# Reading a minibinder interface on Peptidase E

A phenylalanine sits on a strand of Peptidase E from Nonlabens, with hydrophobic side chains and several aspartates nearby. This mixed surface is the site for a 66-residue minibinder and a series of its variants. Every structure and binding effect here is computed rather than measured.

Target sequence: MKYLILIVTSSLMLFTLSRKHTKQNDHKYYLSVSNVAYKQRASALQMTSRFFIDDMEDALQDRFGKEVKLDGIKDLKTVNFYLEKYFQSKIEATVDGKELTVNVLGAEFIDDQIVLYIELPVTKMPETIKMKFTALFEVFDDQKNMVHYKINDKRKSMVMTKERPQETLTFS

Starting binder: MTIRQAIELAFEKLKELGVKLILEENDYREPDGTWVAELLGKNENGKLKVIIRKFKDKITIEKEQN

The two are predicted to dock like this:
Amino acid sequence: MKYLILIVTSSLMLFTLSRKHTKQNDHKYYLSVSNVAYKQRASALQMTSRFFIDDMEDALQDRFGKEVKLDGIKDLKTVNFYLEKYFQSKIEATVDGKELTVNVLGAEFIDDQIVLYIELPVTKMPETIKMKFTALFEVFDDQKNMVHYKINDKRKSMVMTKERPQETLTFS
Amino acid sequence: MTIRQAIELAFEKLKELGVKLILEENDYREPDGTWVAELLGKNENGKLKVIIRKFKDKITIEKEQN
């Protein structure tokens, strides 16, 4: 049986409460979504990671200072520097026993999200991936980091939390 | 409407309808700017696919029982 539910604009306004407080726990859901694929021609895992801009700004401000702003970017080089240092410290990826280098290629702002483009060089199709992905756990206890893999014609997913920040998957 | 507002509204509505969301399997944008999220959920009848579409200030939620 199939159900279709249509929600119109006016009913949405009734579900959003005023958020006047500080940034701590102002939202019902704290999540990120990442997609990882092996690109043989690039000799790398290519990863895209989507975060809410306000959540990422909170994390960057916590680490680098309150003056860091994402919604009023005046210097893309400075923002890319913070993002690269942040994500290099929050991603620990091991493929077939070898720890990978994390390269942040850039970022894009789309709606209320920031999309990071990340590349992790690897010499062959991965058989085993161990991922530790702790972004935002230091600022939000309820953060979930979801990672979806498309490798060796298989699709597998991880859901990492502050309590379980790493997972290992096989693709052989 | 923001993507966060759409997610919050859709997740709360799905919870009200007895759907427990398991994970997001895919999201993307259509050429007209519509944001689409495909999720795996569960209710009393087993697993189901959930599709959330957001276009400007409108969202739709579609469920397909497996």

At the start, the binder's first helix lays R4 and I7 against that phenylalanine, target F52, while its first strand runs past target V33, R50 and H148. Each variant is made from, and compared with, the current lead, initially this starting binder.

## 1. R4M + K63I

Q: What does R4M + K63I do to affinity?

A: It sharply lowers predicted affinity. Binder R4 forms salt bridges with target D54 and D55, which methionine cannot, while K63 only grazes the target. Losing the arginine is the likelier cause, but no reliable complex emerges to inspect.

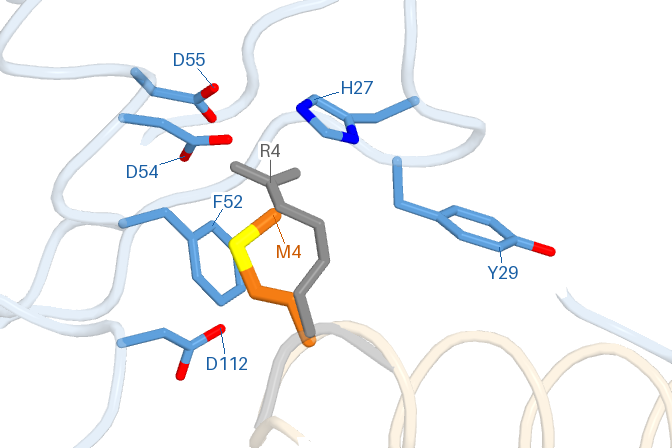
R4M on the earlier pose near target F52, D54 and D55, with the old side chain gray, the new one orange and target residues blue. Each close-up shows one of several predicted models, with close polar atoms joined by dashes; the text goes by what most predictions agree on, which may be fewer bonds.

## 2. E25L + D27V + R29K

Q: Does E25L + D27V + R29K compromise binding?

A: No, predicted binding is about the same, and the lead stays. The binder's first strand gives up salt bridges to target R50 and D111, and L25 merely brushes the surface. New backbone hydrogen bonds in a shifted pose may compensate.

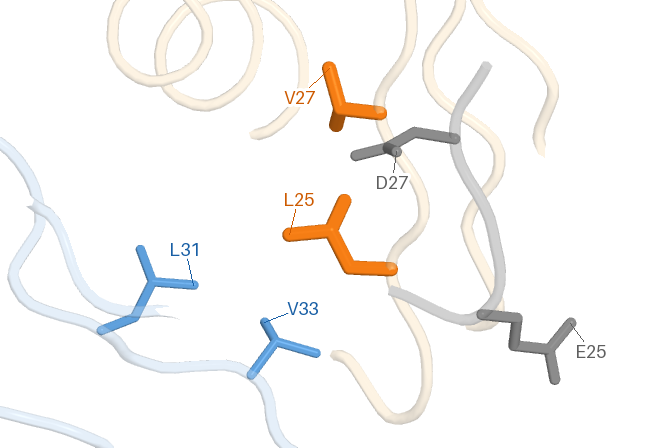
E25L + D27V near target L31 and V33, with the old binder laid onto the new pose.

## 3. D27S

Q: Up, down or flat: how does D27S affect binding?

A: Far down, in the prediction. Serine cannot reproduce the salt bridge from binder D27 to target R50, and the variant finds no convincing placement, perhaps because nothing offsets that loss.

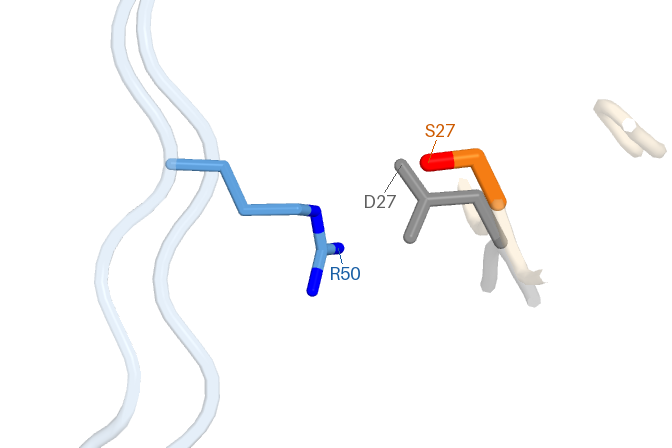
D27S on the earlier pose, beside target R50.

## 4. E25I + D27S

Q: What happens to affinity with E25I + D27S?

A: Predicted affinity rises greatly, making this the current lead. The pose shifts, and where E25 hardly reached the target, I25 rests on target M146 and forms a backbone hydrogen bond with H148. Binder S27 trades its salt bridge for contact with target V33 and a backbone hydrogen bond to N35. Since D27S alone fares badly, E25I makes the difference here, plausibly because isoleucine suits both a strand and a hydrophobic surface.

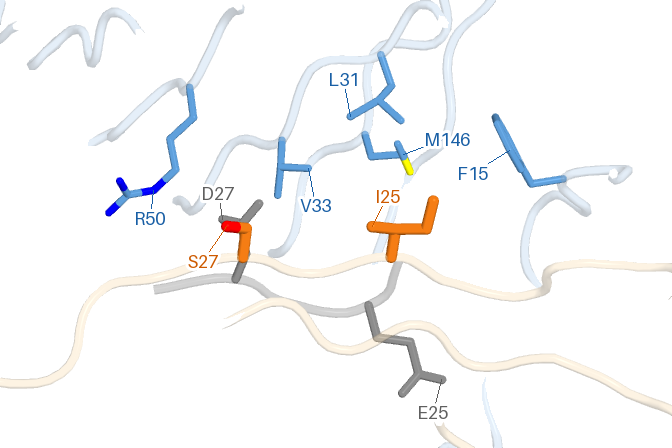
E25I + D27S near target V33, R50 and M146, with the old binder laid onto the new pose.

## 5. R29I

Q: Is binding compromised by R29I?

A: No, modelled binding is essentially intact, and the lead keeps R29. That strand arginine now lies against target I110, whereas isoleucine just skims R50. The I110 contact appears dispensable.

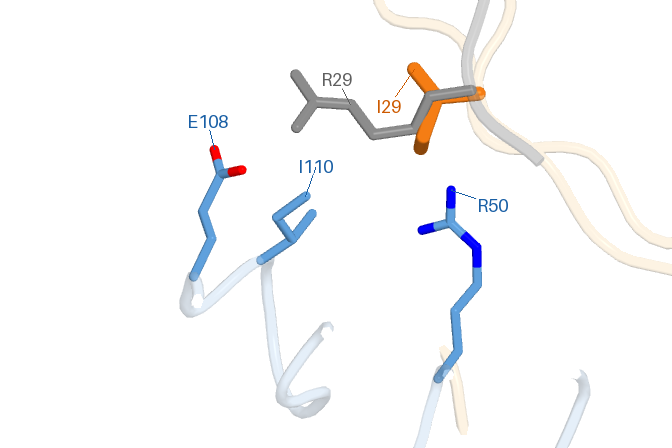
R29I with target R50, E108 and I110.

## 6. E8Q + E64K

Q: Does E8Q + E64K send binding up, down or neither?

A: Down, as computed. Binder Q8 stays against target Y29 and swaps contact with K28 for a hydrogen bond to the H27 backbone. Binder R4 loses H27 and comes close to target K28, so repulsion between positive charges may contribute. Position 64 has no lasting contact, though its charge reversal could also matter.

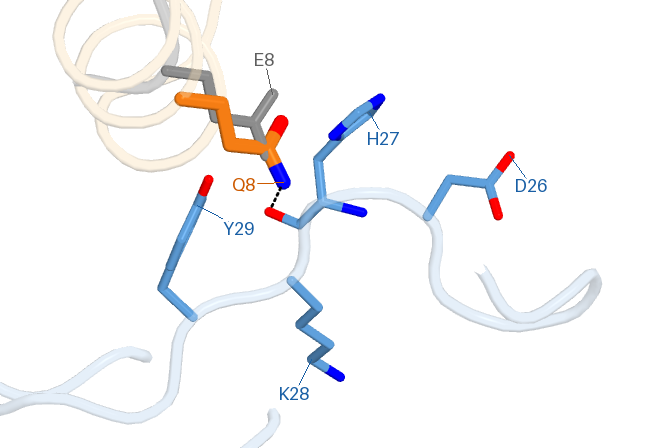
E8Q beside target H27, K28 and Y29.

## 7. I7Y + I22E + L40F

Q: What does I7Y + I22E + L40F do to affinity?

A: It raises predicted affinity greatly, and all three mutations enter the current lead. Helix residue I7 scarcely reaches target L31 and F52, but the larger tyrosine ring settles against both. Binder positions 22, in a loop, and 40, in the second strand, make no steady target contact. The ring offers an appealing explanation, but this variant cannot apportion credit.

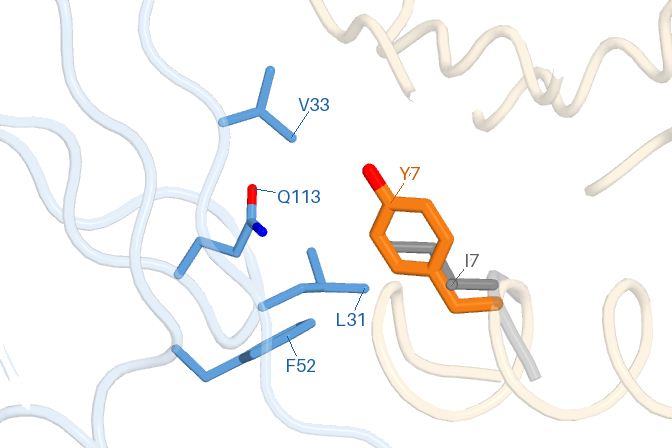
I7Y with target L31, V33, F52 and Q113.

## 8. Y7R + N26S

Q: Does Y7R + N26S weaken binding?

A: Yes, predicted binding suffers badly, with no trustworthy pose. Arginine brings charge to the hydrophobic target pair L31 and F52, while serine shortens a residue that rested on target H148. Either could be responsible.

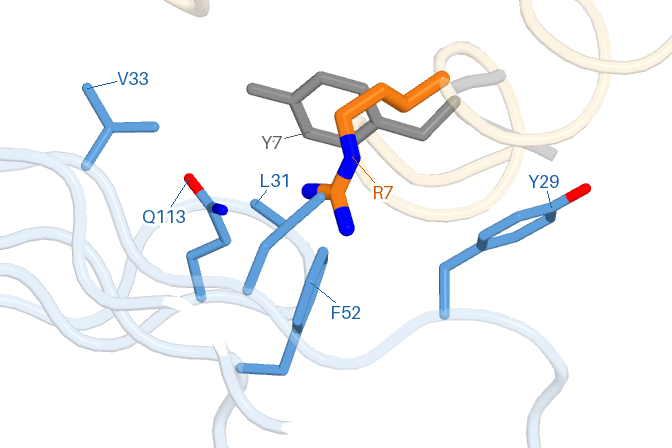
Y7R on the earlier pose, near target Y29, L31 and F52.

## 9. E12D

Q: Up, down or flat for E12D?

A: Roughly flat in the model, so E12 stays. Despite a shifted pose, the shorter acid on the binder's helix keeps the salt bridge to target K28 and the hydrogen bond to Y29. An extra salt bridge to target R19 brings no evident gain.

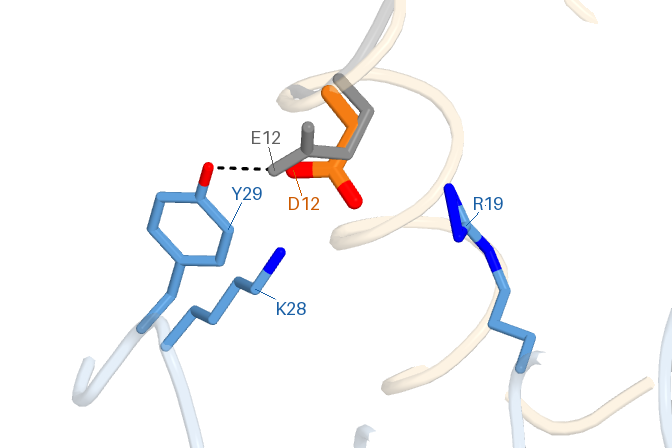
E12D near target R19, K28 and Y29, with the old binder laid onto the new pose.

## 10. I3H + R4K + Y7S

Q: How does affinity respond to I3H + R4K + Y7S?

A: It is predicted to fall steeply. The binder adopts a different pose, and all three helix positions lose their hold, including contacts with target F52, D54, D55 and D111. Retaining a positive charge at position 4 is not enough in this combination.

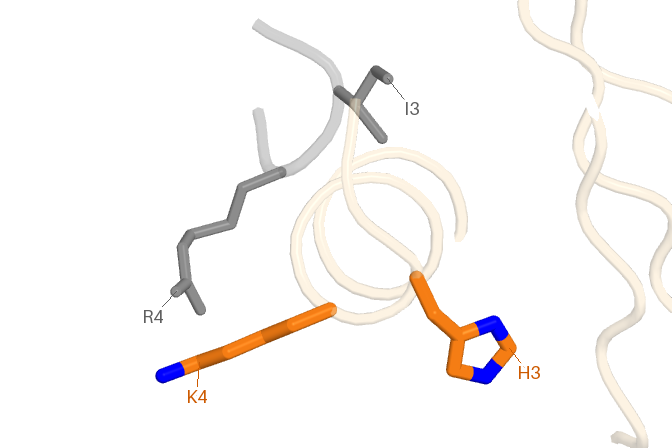
R4K + I3H, with the old binder laid onto the new pose and no target residue close enough to draw.

## 11. I3T

Q: Does I3T compromise binding?

A: No, it strengthens predicted binding and joins the current lead. Threonine preserves isoleucine's packing against target D111 and Q113, moves the backbone hydrogen bond from D111 to D112, and adds another hydrogen bond to D112. A small hydroxyl-bearing side chain seems well matched to this acidic loop.

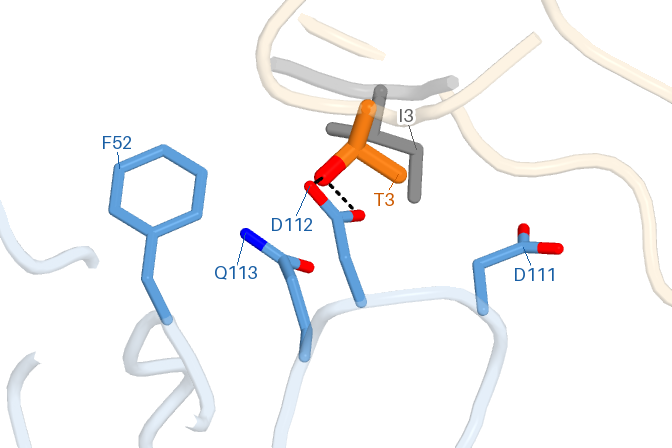
I3T near target D111, D112 and Q113, with the old binder laid onto the new pose.

## 12. I25E + N26W + R29K

Q: Is binding up, down or flat with I25E + N26W + R29K?

A: Far down by prediction, with no dependable pose. Glutamate puts charge where binder I25 met target V33 and M146, a likely mismatch. Bulky tryptophan beside target H148, or the change near I110, may add to the cost.

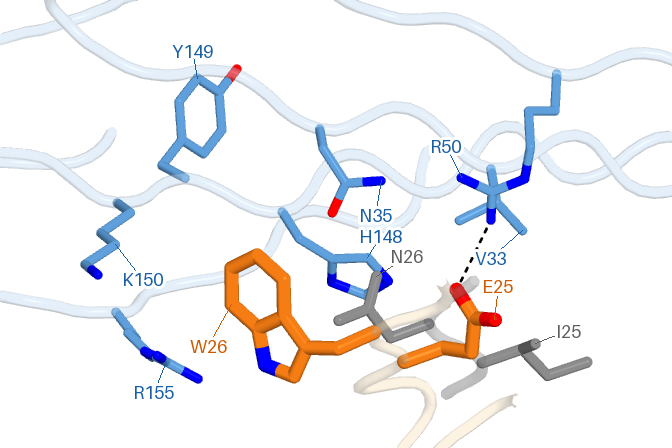
I25E + N26W with target V33, N35, R50 and H148.

## 13. F40L

Q: What does F40L do to affinity?

A: It lowers computed affinity greatly. Neither side chain holds a target contact, yet the pose shifts and binder E24 loses hydrogen bonds to target H148 and S157. This reversal shows that F40 matters, possibly by bracing the binder's strands.

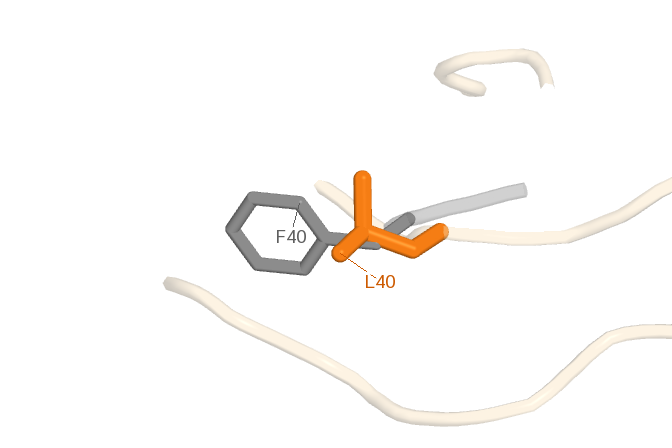
F40L, with no target residue close enough to draw.

## 14. T3I + F40L

Q: Is binding weakened by T3I + F40L?

A: Yes, severely, according to the prediction. Isoleucine forfeits threonine's side-chain hydrogen bond to target D112, and binder E24 again loses its side-chain bonds. F40L alone is already very costly, so the share due to T3I is unclear.

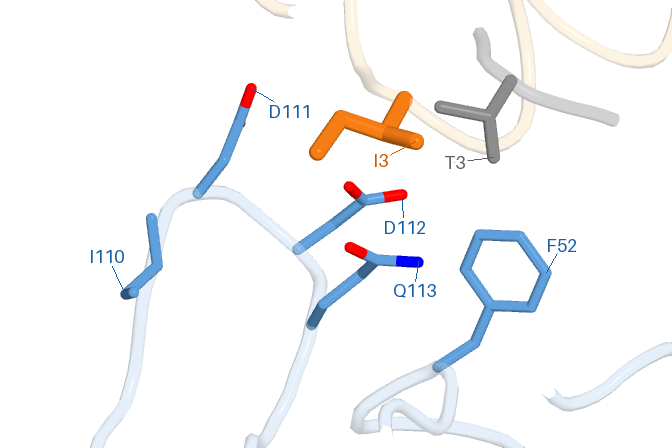
T3I with target D111, D112 and Q113.

## 15. E22I + L39V

Q: Up, down or flat: where does E22I + L39V take binding?

A: Far down, as modelled. Binder position 22 exchanges a faint touch on target K144 for one on M146, and position 39 has no stable contact either way. The effect looks indirect: the pose shifts, binder Y7 leaves target L31, and E24 loses its hydrogen bonds to target H148 and S157.

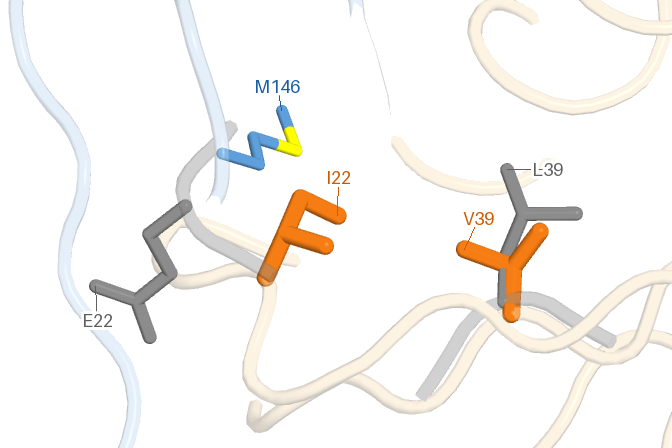
E22I + L39V with target M146, the old binder laid onto the new pose.

## 16. I25Q + N26Q + K58M

Q: What happens to affinity with I25Q + N26Q + K58M?

A: Expected affinity drops sharply. Polar Q25 loses isoleucine's packing against target V33 and M146 and its backbone bond to H148, while Q26 lets go of H148. Binder M58 only brushes target T16, so a loosened first strand is the likelier cause.

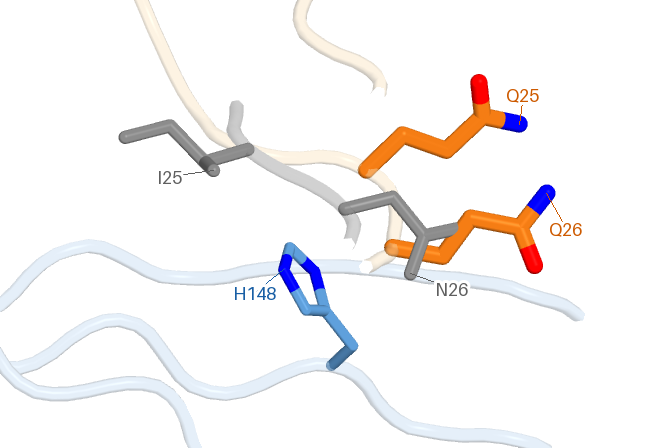
I25Q + N26Q near target H148, with the old binder laid onto the new pose.

## 17. E22I

Q: Does E22I compromise binding?

A: No, predicted binding is about level, and the lead keeps E22. A glancing contact with target K144 disappears, and binder E24 loses its hydrogen bond and packing with target H148, so those alone seem inessential. The result points to L39V, alone or combined with E22I, as the trouble in variant 15.

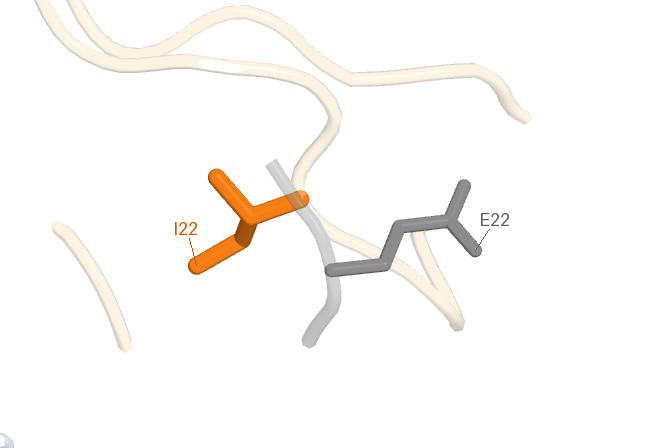
E22I, with the old binder laid onto the new pose and no target residue close enough to draw.

## What this target wants

The best design overall is variant 11, predicted to bind far better than the start, with a confidently modelled interface. It carries I3T + I7Y + I22E + E25I + D27S + L40F.

Final binder: MTTRQAYELAFEKLKELGVKLELEINSYREPDGTWVAELFGKNENGKLKVIIRKFKDKITIEKEQN

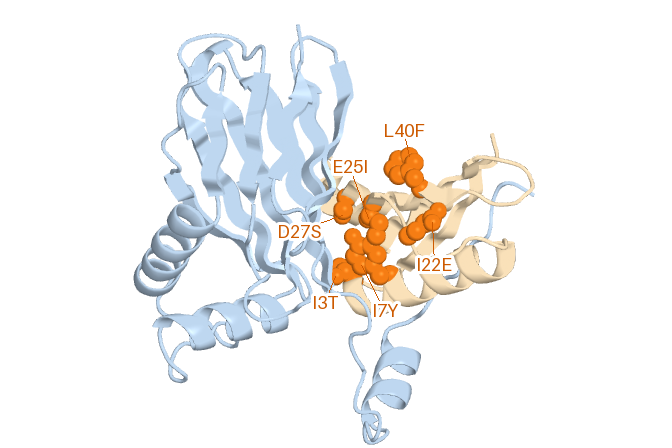
The final complex, with the target pale blue, the binder pale orange and side chains that differ from the start as orange spheres.

On the binder's helix, the predictions favor threonine at position 3 to hydrogen bond with target D112, arginine at 4 to pair with D54 and D55, and tyrosine at 7 to cover L31 and F52. The evidence for positions 4 and 7 comes only from combined mutations.

On the first strand, they favor hydrophobic isoleucine at 25, against target V33 and M146 and backbone-bonded to H148. Serine at 27 works in its company. Away from direct contact, phenylalanine at 40 is strongly preferred to leucine, while binder positions 12, 22 and 29 each tolerate a substitution.

The predictions discourage replacing binder R4, putting charged or small polar residues at 7, placing polar side chains at 25, and removing the D27 salt bridge without compensation. They also caution against trimming F40 and probably L39, which seem to support the interface without touching the target.